Scientist: The target is an HTH arsR-type domain-containing protein: MSTRQPASQLLDAGDPVLGEATALLKAMANENRLRILCLLNGTELSVSELNAKLSLSQSALSQHLAILRREGMVTTRRSSQTIYYSLQGEHAKRIIDALAKLYLA

The starting antibody Fv, numbered sequentially along each chain, is: VH: EVQLVESGGGLVQPGGSLRLSCAASGFTISNYIIHWVRQAPGKGLEWVAYIFLKIDLTYYADSVKGRFTISADTSKNTAYLQMNSLRAEDTAVYYCARMGFSPDSDGTYIDYWGQGTLVTVSS VL: DIQMTQSPSSLSASVGDRVTITCRASQSISDYLAWYQQKPGKAPKLLIYSATSLQSGVPSRFSGSRSGTDFTLTISSLQPEDFATYYCQQDRSIPFTFGQGTKVEIK

The predicted pose of the binder on its target:
Amino acid sequence: MSTRQPASQLLDAGDPVLGEATALLKAMANENRLRILCLLNGTELSVSELNAKLSLSQSALSQHLAILRREGMVTTRRSSQTIYYSLQGEHAKRIIDALAKLYLA
Amino acid sequence: EVQLVESGGGLVQPGGSLRLSCAASGFTISNYIIHWVRQAPGKGLEWVAYIFLKIDLTYYADSVKGRFTISADTSKNTAYLQMNSLRAEDTAVYYCARMGFSPDSDGTYIDYWGQGTLVTVSS
Amino acid sequence: DIQMTQSPSSLSASVGDRVTITCRASQSISDYLAWYQQKPGKAPKLLIYSATSLQSGVPSRFSGSRSGTDFTLTISSLQPEDFATYYCQQDRSIPFTFGQGTKVEIK
């Protein structure tokens, strides 16, 4: 047996890794949060710019951004009175790529 | 029991400053969007400012931008509105209010209001 | 900015009457519209959120509806305690804006 299956590796890694993976999946398990993450892929957008591209209220958008920030999915940069959002790390990007492969030809 | 209690209103001359407080109980202020909304005597409601501490987000109405600052102190569970360069048209009852969120429907709504504090700007 | 045009500015009605208050948004706000009741000397109280959702503890004689950018608050059978001023408010976009209010007086 030269290579273990990814599922066995994940299970053998134990509770800390499974906990982080579960938190990632929970943070992405909402249609509007997934839309936000897709919109931020490869770019940065202000709350106003995100709001213009979504059907959410500004207040609902702010709530979802708080969830994504708490879970380490997005990061911010302040420029004067404006906060800009972008993806943090590669995890969201890789999951989005996997979902695209799974559901799209 | 959810409560919001405003204080710090009073009489001030034009160009003066005043700081309003909104003491919250029954909930943790940093978990909610907090608004300031004002009402001039005999007039309608006007949104003034909003803070969401979780993401350090603040917004202001154009009529107060640059003059008013919304802030909060989580150790005191209290929001503040610092009002500088006050004008006669800032005369109003100032309410603080909590905005709730229903994640299942993405519904947002101001579900609790304080009783208000009167600010009078007059020579 | 999104303007909220509320009508009428005031009305008088009898106990038991059906009362309708309208609010029109200057652009699409989806369902992000709330209705508030304010009695003299008191803070506003939420009645309806998300255009049609009745807040907990609010009597079922209050209802909200939407047709495009036109929103309606209906009181099916006016009661003495419904004497108040009513405001609509959008929270789709900053700045959040209120209608100018409708004063309901009991004859």

All structures and binding effects here are computed rather than measured, so they may be mistaken.

What does the first candidate, VH Tyr59Arg + VL Ile94Tyr + VL Phe96Asn, do?

Colleague: VH Tyr59 and VL Ile94 rest against target Gln58, while VL Phe96 grazes target Gln58 and Ser59. The combination is predicted to impair binding severely, so the starting design remains our reference. No reliable pose emerges, though changing three neighbours of target Gln58 may spoil the fit around it.

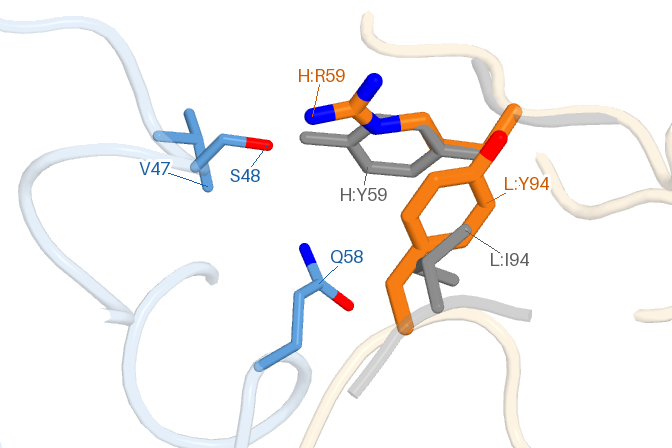
VH Tyr59Arg + VL Ile94Tyr overlaid on the earlier pose near target Val47, Ser48 and Gln58, with old side chains gray, new ones orange and target residues blue. The close-ups each come from a single predicted structure, whose polar contacts are dashed; the discussion ignores those that don't recur across predictions.

Scientist: And VH Thr108Asn + VL Tyr32Thr + VL Arg92Trp?

Colleague: VH Thr108 hydrogen-bonds to target Ser57, VL Tyr32 lies against target Leu56 and Ser57, and VL Arg92 bonds to the target backbone at Asn51, Leu54 and Leu56. Predicted binding is impaired, and the pose is uncertain. Tryptophan probably cannot reproduce arginine's spread of hydrogen bonds, but any of the three mutations could contribute.

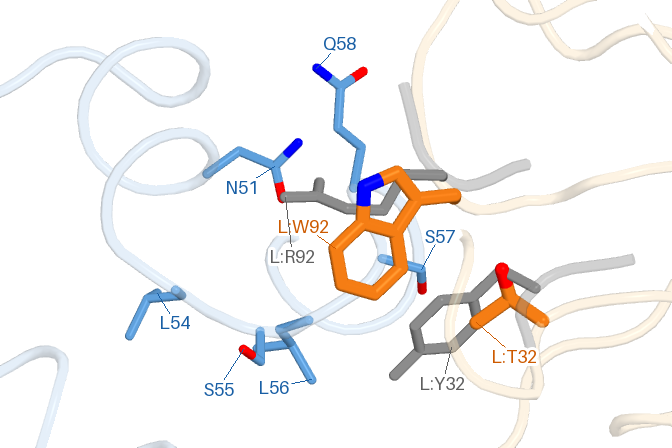
VL Arg92Trp + VL Tyr32Thr beside target Asn51 and Leu54 through Gln58.

Scientist: What about VH Leu57Gln, in CDR-H2?

Colleague: The leucine only brushes target Val47, Gln58, Ser62 and Ile83. Glutamine is predicted to improve binding, and this candidate becomes the reference. The new amide hydrogen-bonds to target Ser62, and VH Ile33 gains contact with target Gln63. A polar partner likely suits the serine hydroxyl better than a loosely fitting hydrocarbon does.

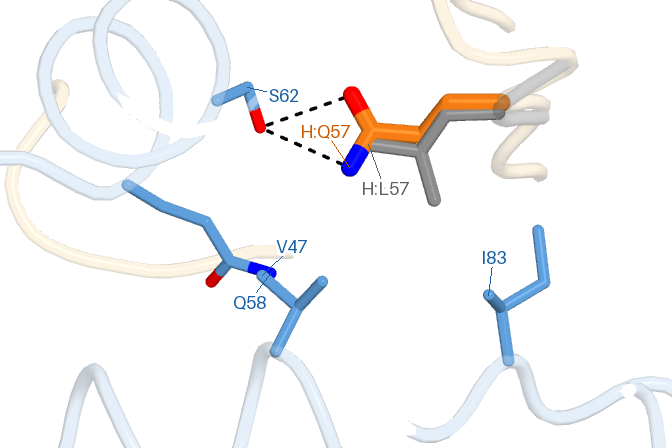
VH Leu57Gln among target Val47, Gln58, Ser62 and Ile83.

Scientist: On that background, how does VH Tyr59Arg + VH Pro103Gly + VL Phe96Trp fare?

Colleague: VH Tyr59 now hydrogen-bonds to target Gln58. VH Pro103 skims target Asn30 and His64, and VL Phe96 skims target Ser59. A large impairment of binding is predicted, with no dependable pose to explain it. Arginine at VH 59 recurs from the first candidate, but neither case isolates it.

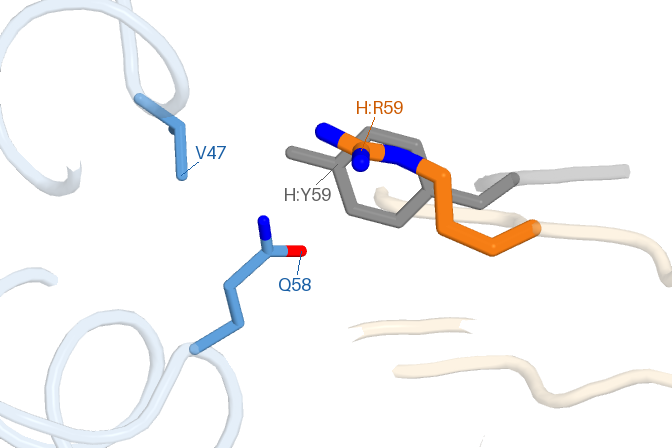
VH Tyr59Arg near target Val47 and Gln58.

Scientist: What happens with VL Tyr32Leu?

Colleague: This CDR-L1 tyrosine covers target Leu56 and Ser57. Leucine leaves predicted binding about the same, so the reference keeps tyrosine. The smaller side chain retains only the target Ser57 contact, suggesting that the aromatic ring is dispensable.

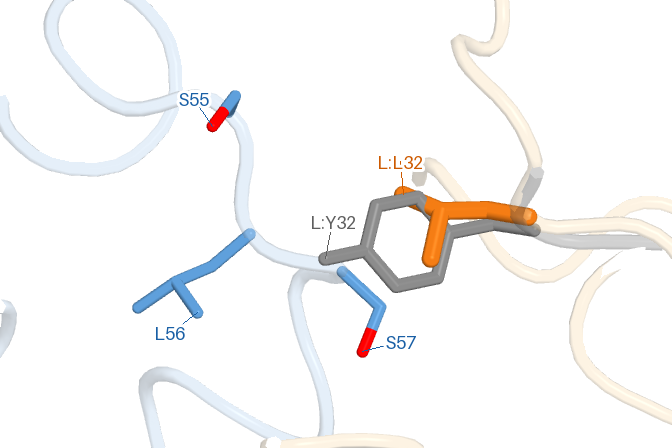
VL Tyr32Leu beside target Ser55, Leu56 and Ser57.

Scientist: And VH Ile55Tyr + VH Asp106Arg + VL Phe96Tyr?

Colleague: VH Ile55 sits against target Ser62 and Ala66, VH Asp106 hydrogen-bonds to target Asn32 and His64, and VL Phe96 lightly meets target Ser59. Together the mutations are predicted to impair binding greatly. The placement is unreliable, but replacing a short hydrogen-bond acceptor with long, positive arginine is one plausible cause, and added bulk at VH 55 is another.

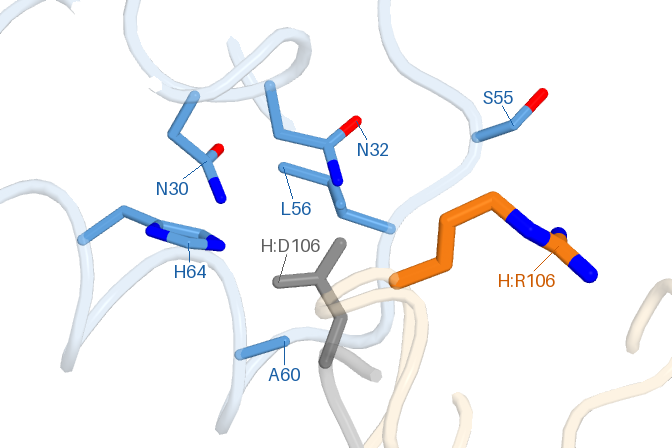
VH Asp106Arg with target Asn32, Leu56, Ala60 and His64.

Scientist: What does VH Thr108Leu do alone?

Colleague: This CDR-H3 threonine bonds to target Ser57 and nestles against target Ser59 and Ala60. The mutation is predicted to impair binding. Leucine keeps the packing but has no hydroxyl for the hydrogen bond. Other contacts also go, including VH Met99 with target Ser59 and VL Arg92 with the backbone of target Asn51. Both polarity and small size probably matter here.

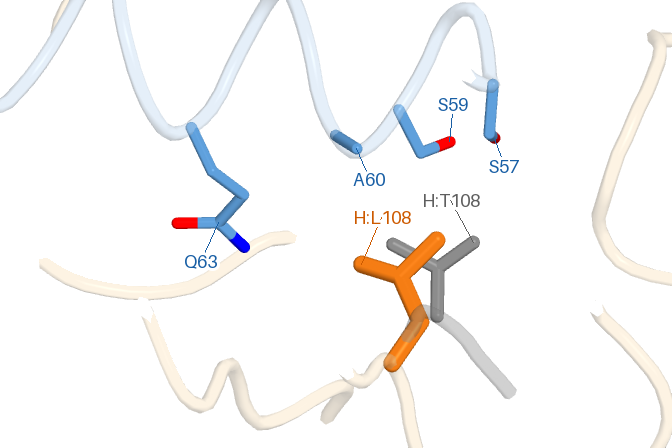
VH Thr108Leu near target Ser57, Ser59, Ala60 and Gln63.

Scientist: How about VH Tyr50Lys?

Colleague: In the reference, this CDR-H2 tyrosine hydrogen-bonds to target Ser62. Little change in binding is predicted, and the mutation is not kept. Lysine bonds to target Gln58 and Ser59 instead, while VH Tyr59 loses its bond to that glutamine. It looks like an even trade among polar partners.

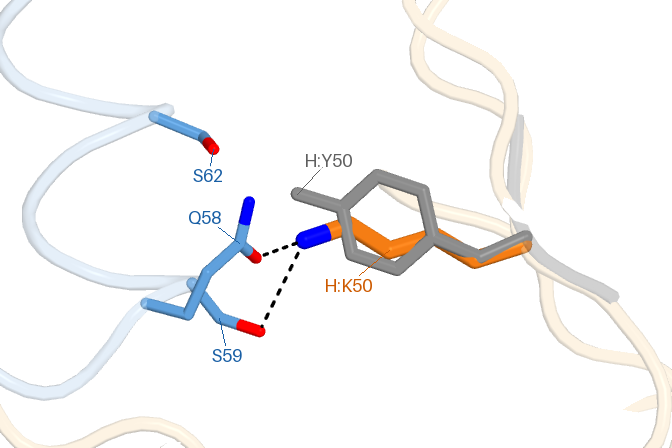
VH Tyr50Lys beside target Gln58, Ser59 and Ser62.

Scientist: And VH Asp106Glu?

Colleague: The CDR-H3 aspartate bonds to target Asn32 and His64 and also leans on target Leu56. Binding is predicted to hold steady, so aspartate stays. Glutamate preserves both bonds and reaches target Asn30, but gives up the leucine contact. The site seems to accept a carboxylate at either length.

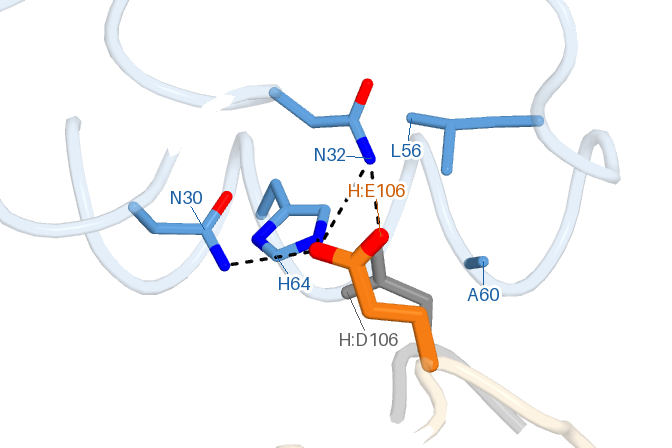
VH Asp106Glu among target Asn30, Asn32, Leu56 and His64.

Scientist: What comes of VH Ile33Tyr, in CDR-H1?

Colleague: The isoleucine fits against target Ser59 and Gln63. This single mutation is predicted to impair binding drastically. With no trustworthy pose, I can only infer that the large ring lacks room against the target helix.

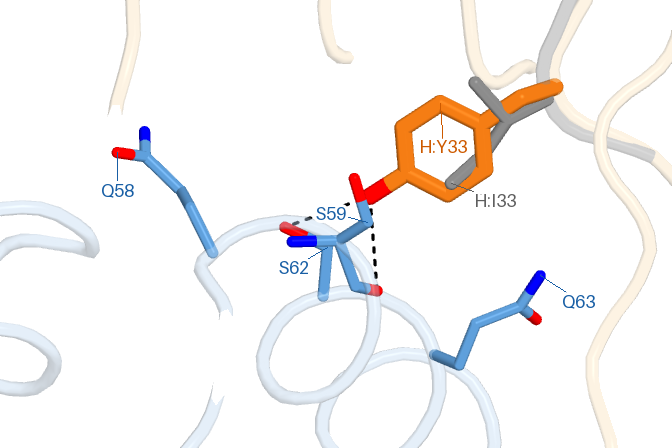
VH Ile33Tyr near target Gln58, Ser59, Ser62 and Gln63.

Scientist: And VL Asp91Ser, in CDR-L3?

Colleague: The aspartate makes only glancing contact with target Ser57, Gln58 and Ser59. The prediction is impaired binding. Serine still brushes the first two, VL Tyr32 gains a bond to the backbone of target Ser57, and VH Ile33 loses target Gln63. These small shifts don't clearly explain the result.

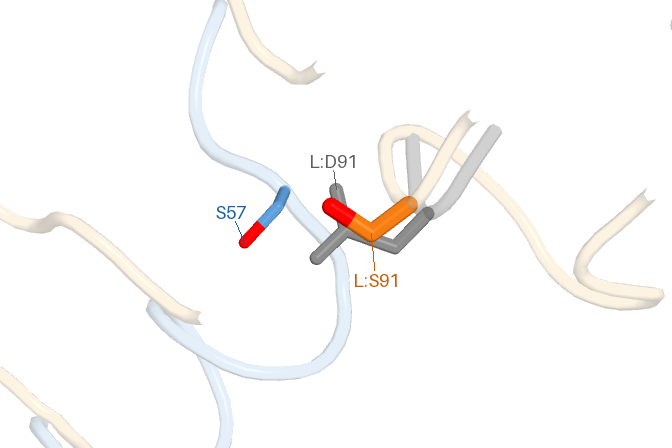
VL Asp91Ser beside target Ser57.

Scientist: What about VH Lys54Leu + VH Asp56Asn + VH Phe101Tyr?

Colleague: VH Lys54 touches target Ala66 and sits near the similarly charged target Arg70. VH Asp56 forms a salt bridge with target Arg69, and VH Phe101 lies over target Ala60, Gln63 and His64. This set is predicted to impair binding sharply, and it yields no convincing pose. Losing the salt bridge or burying a new hydroxyl might outweigh any relief of charge repulsion.

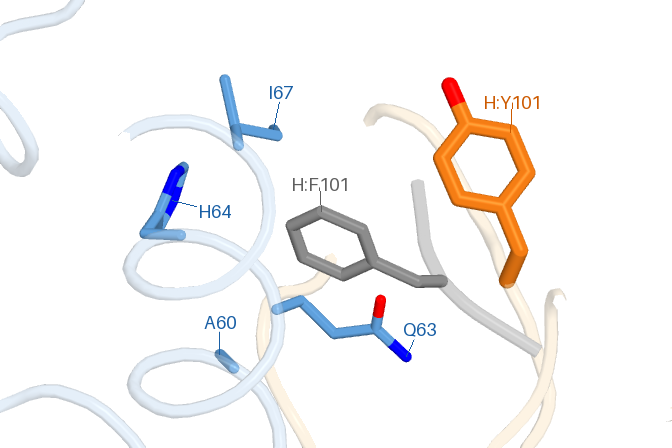
VH Phe101Tyr overlaid on the earlier pose with target Ala60, Gln63, His64 and Ile67.

Scientist: How does VH Gln57Ile compare with the reference?

Colleague: That glutamine supplies a hydrogen bond to target Ser62. Replacing it is predicted to impair binding, so it stays. Isoleucine merely grazes target Gln58, Ser62 and Ile83, and VH Tyr59 loses its bond to target Gln58, although VH Asp56 gains a salt bridge with target Arg78. Since leucine and isoleucine both trail glutamine, its hydrogen bond is the likely advantage.

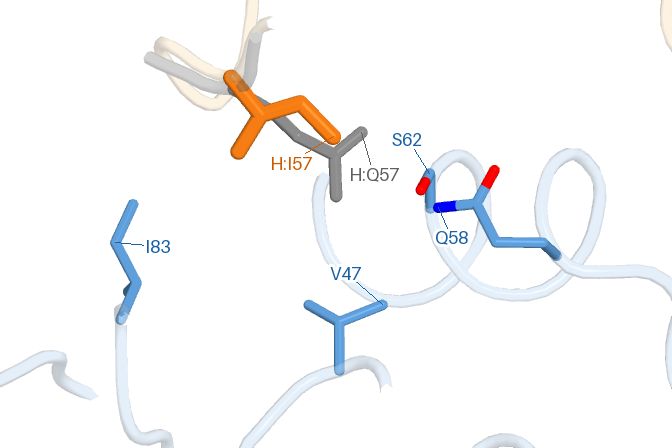
VH Gln57Ile among target Val47, Gln58, Ser62 and Ile83.

Scientist: And VH Tyr59Asn + VH Phe101Trp + VH Pro103Ala?

Colleague: VH Tyr59 bonds to target Gln58, VH Phe101 covers target Ala60, Gln63 and His64, and VH Pro103 just reaches target Asn30 and His64. The trio is predicted to improve binding and is carried into the reference. Tryptophan keeps the phenylalanine's contacts and extends to target Ile67, while the asparagine hardly meets target Gln58 and the alanine has no lasting contact.

Elsewhere, VH Asp106 gains contact with target Ala60, while VH Ile33, Tyr50 and Met99 lose interactions with target Gln63, Ser62 and Ser59, respectively. The larger ring's hydrophobic reach is a plausible explanation, but its effect cannot be separated from those of the other two mutations.

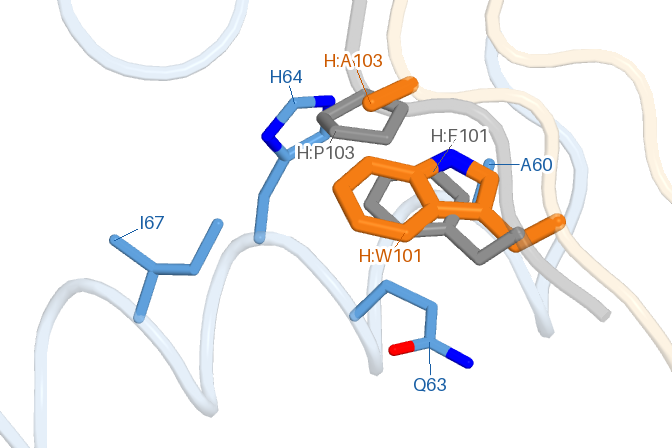
VH Phe101Trp + VH Pro103Ala near target Ala60, Gln63, His64 and Ile67.

Scientist: What does VH Asp106Val + VL Tyr32Phe + VL Arg92Met do?

Colleague: VH Asp106 still bonds to target Asn32 and His64, VL Tyr32 rests on target Leu56 and Ser57, and VL Arg92 holds the target backbone at Asn51, Leu54 and Leu56. Binding is predicted to be heavily impaired, so the reference stands. No pose is credible, but valine and methionine cannot supply those side-chain hydrogen bonds, and two polar anchors probably disappear together.

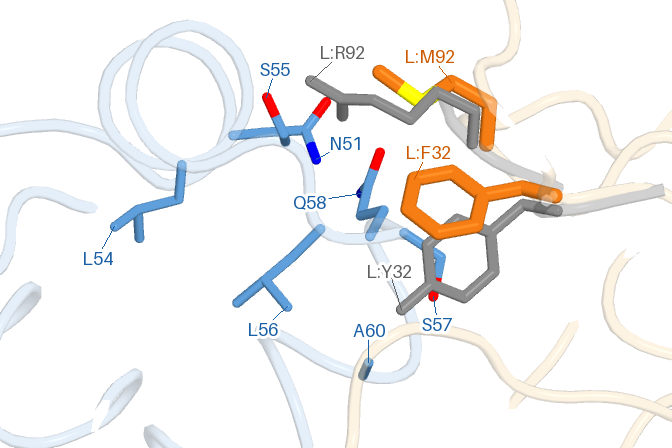
VL Arg92Met + VL Tyr32Phe beside target Asn51, Leu54, Leu56 and Ser57.

Scientist: Which design is best overall?

Colleague: The one carrying VH Leu57Gln + VH Tyr59Asn + VH Phe101Trp + VH Pro103Ala. It is predicted to bind far better than the start, with moderate confidence in the modelled interface. Its sequence is: VH: EVQLVESGGGLVQPGGSLRLSCAASGFTISNYIIHWVRQAPGKGLEWVAYIFLKIDQTNYADSVKGRFTISADTSKNTAYLQMNSLRAEDTAVYYCARMGWSADSDGTYIDYWGQGTLVTVSS VL: DIQMTQSPSSLSASVGDRVTITCRASQSISDYLAWYQQKPGKAPKLLIYSATSLQSGVPSRFSGSRSGTDFTLTISSLQPEDFATYYCQQDRSIPFTFGQGTKVEIK

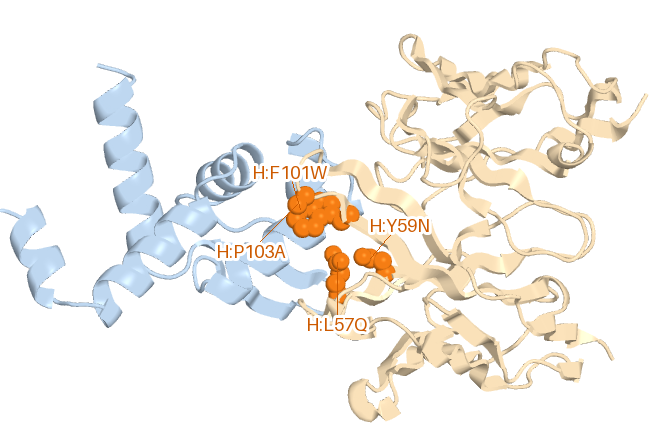
The whole final complex, with the target pale blue, the binder pale orange and side chains that differ from the start as orange spheres.

Scientist: So what does this target want from a binder?

Colleague: Along the target helix from Gln58 to Arg70, the predictions favor close packing mixed with well-placed polar groups. That means glutamine at VH 57 for target Ser62, compact isoleucine at VH 33, and small, hydroxyl-bearing threonine at VH 108 for the adjoining target Ser57. Evidence from combined mutations also points to tryptophan at VH 101 reaching target Ile67, an acid at VH 56 facing target Arg69, and arginine at VL 92 bonding to the target backbone. At VH 106, either aspartate or glutamate serves target Asn32 and His64.

There is some latitude, since VL 32 accepts leucine and VH 50 accepts lysine. The predictions argue against a bulky ring at VH 33, branched hydrocarbons at VH 57 or VH 108, serine at VL 91, and removing several polar anchors at once.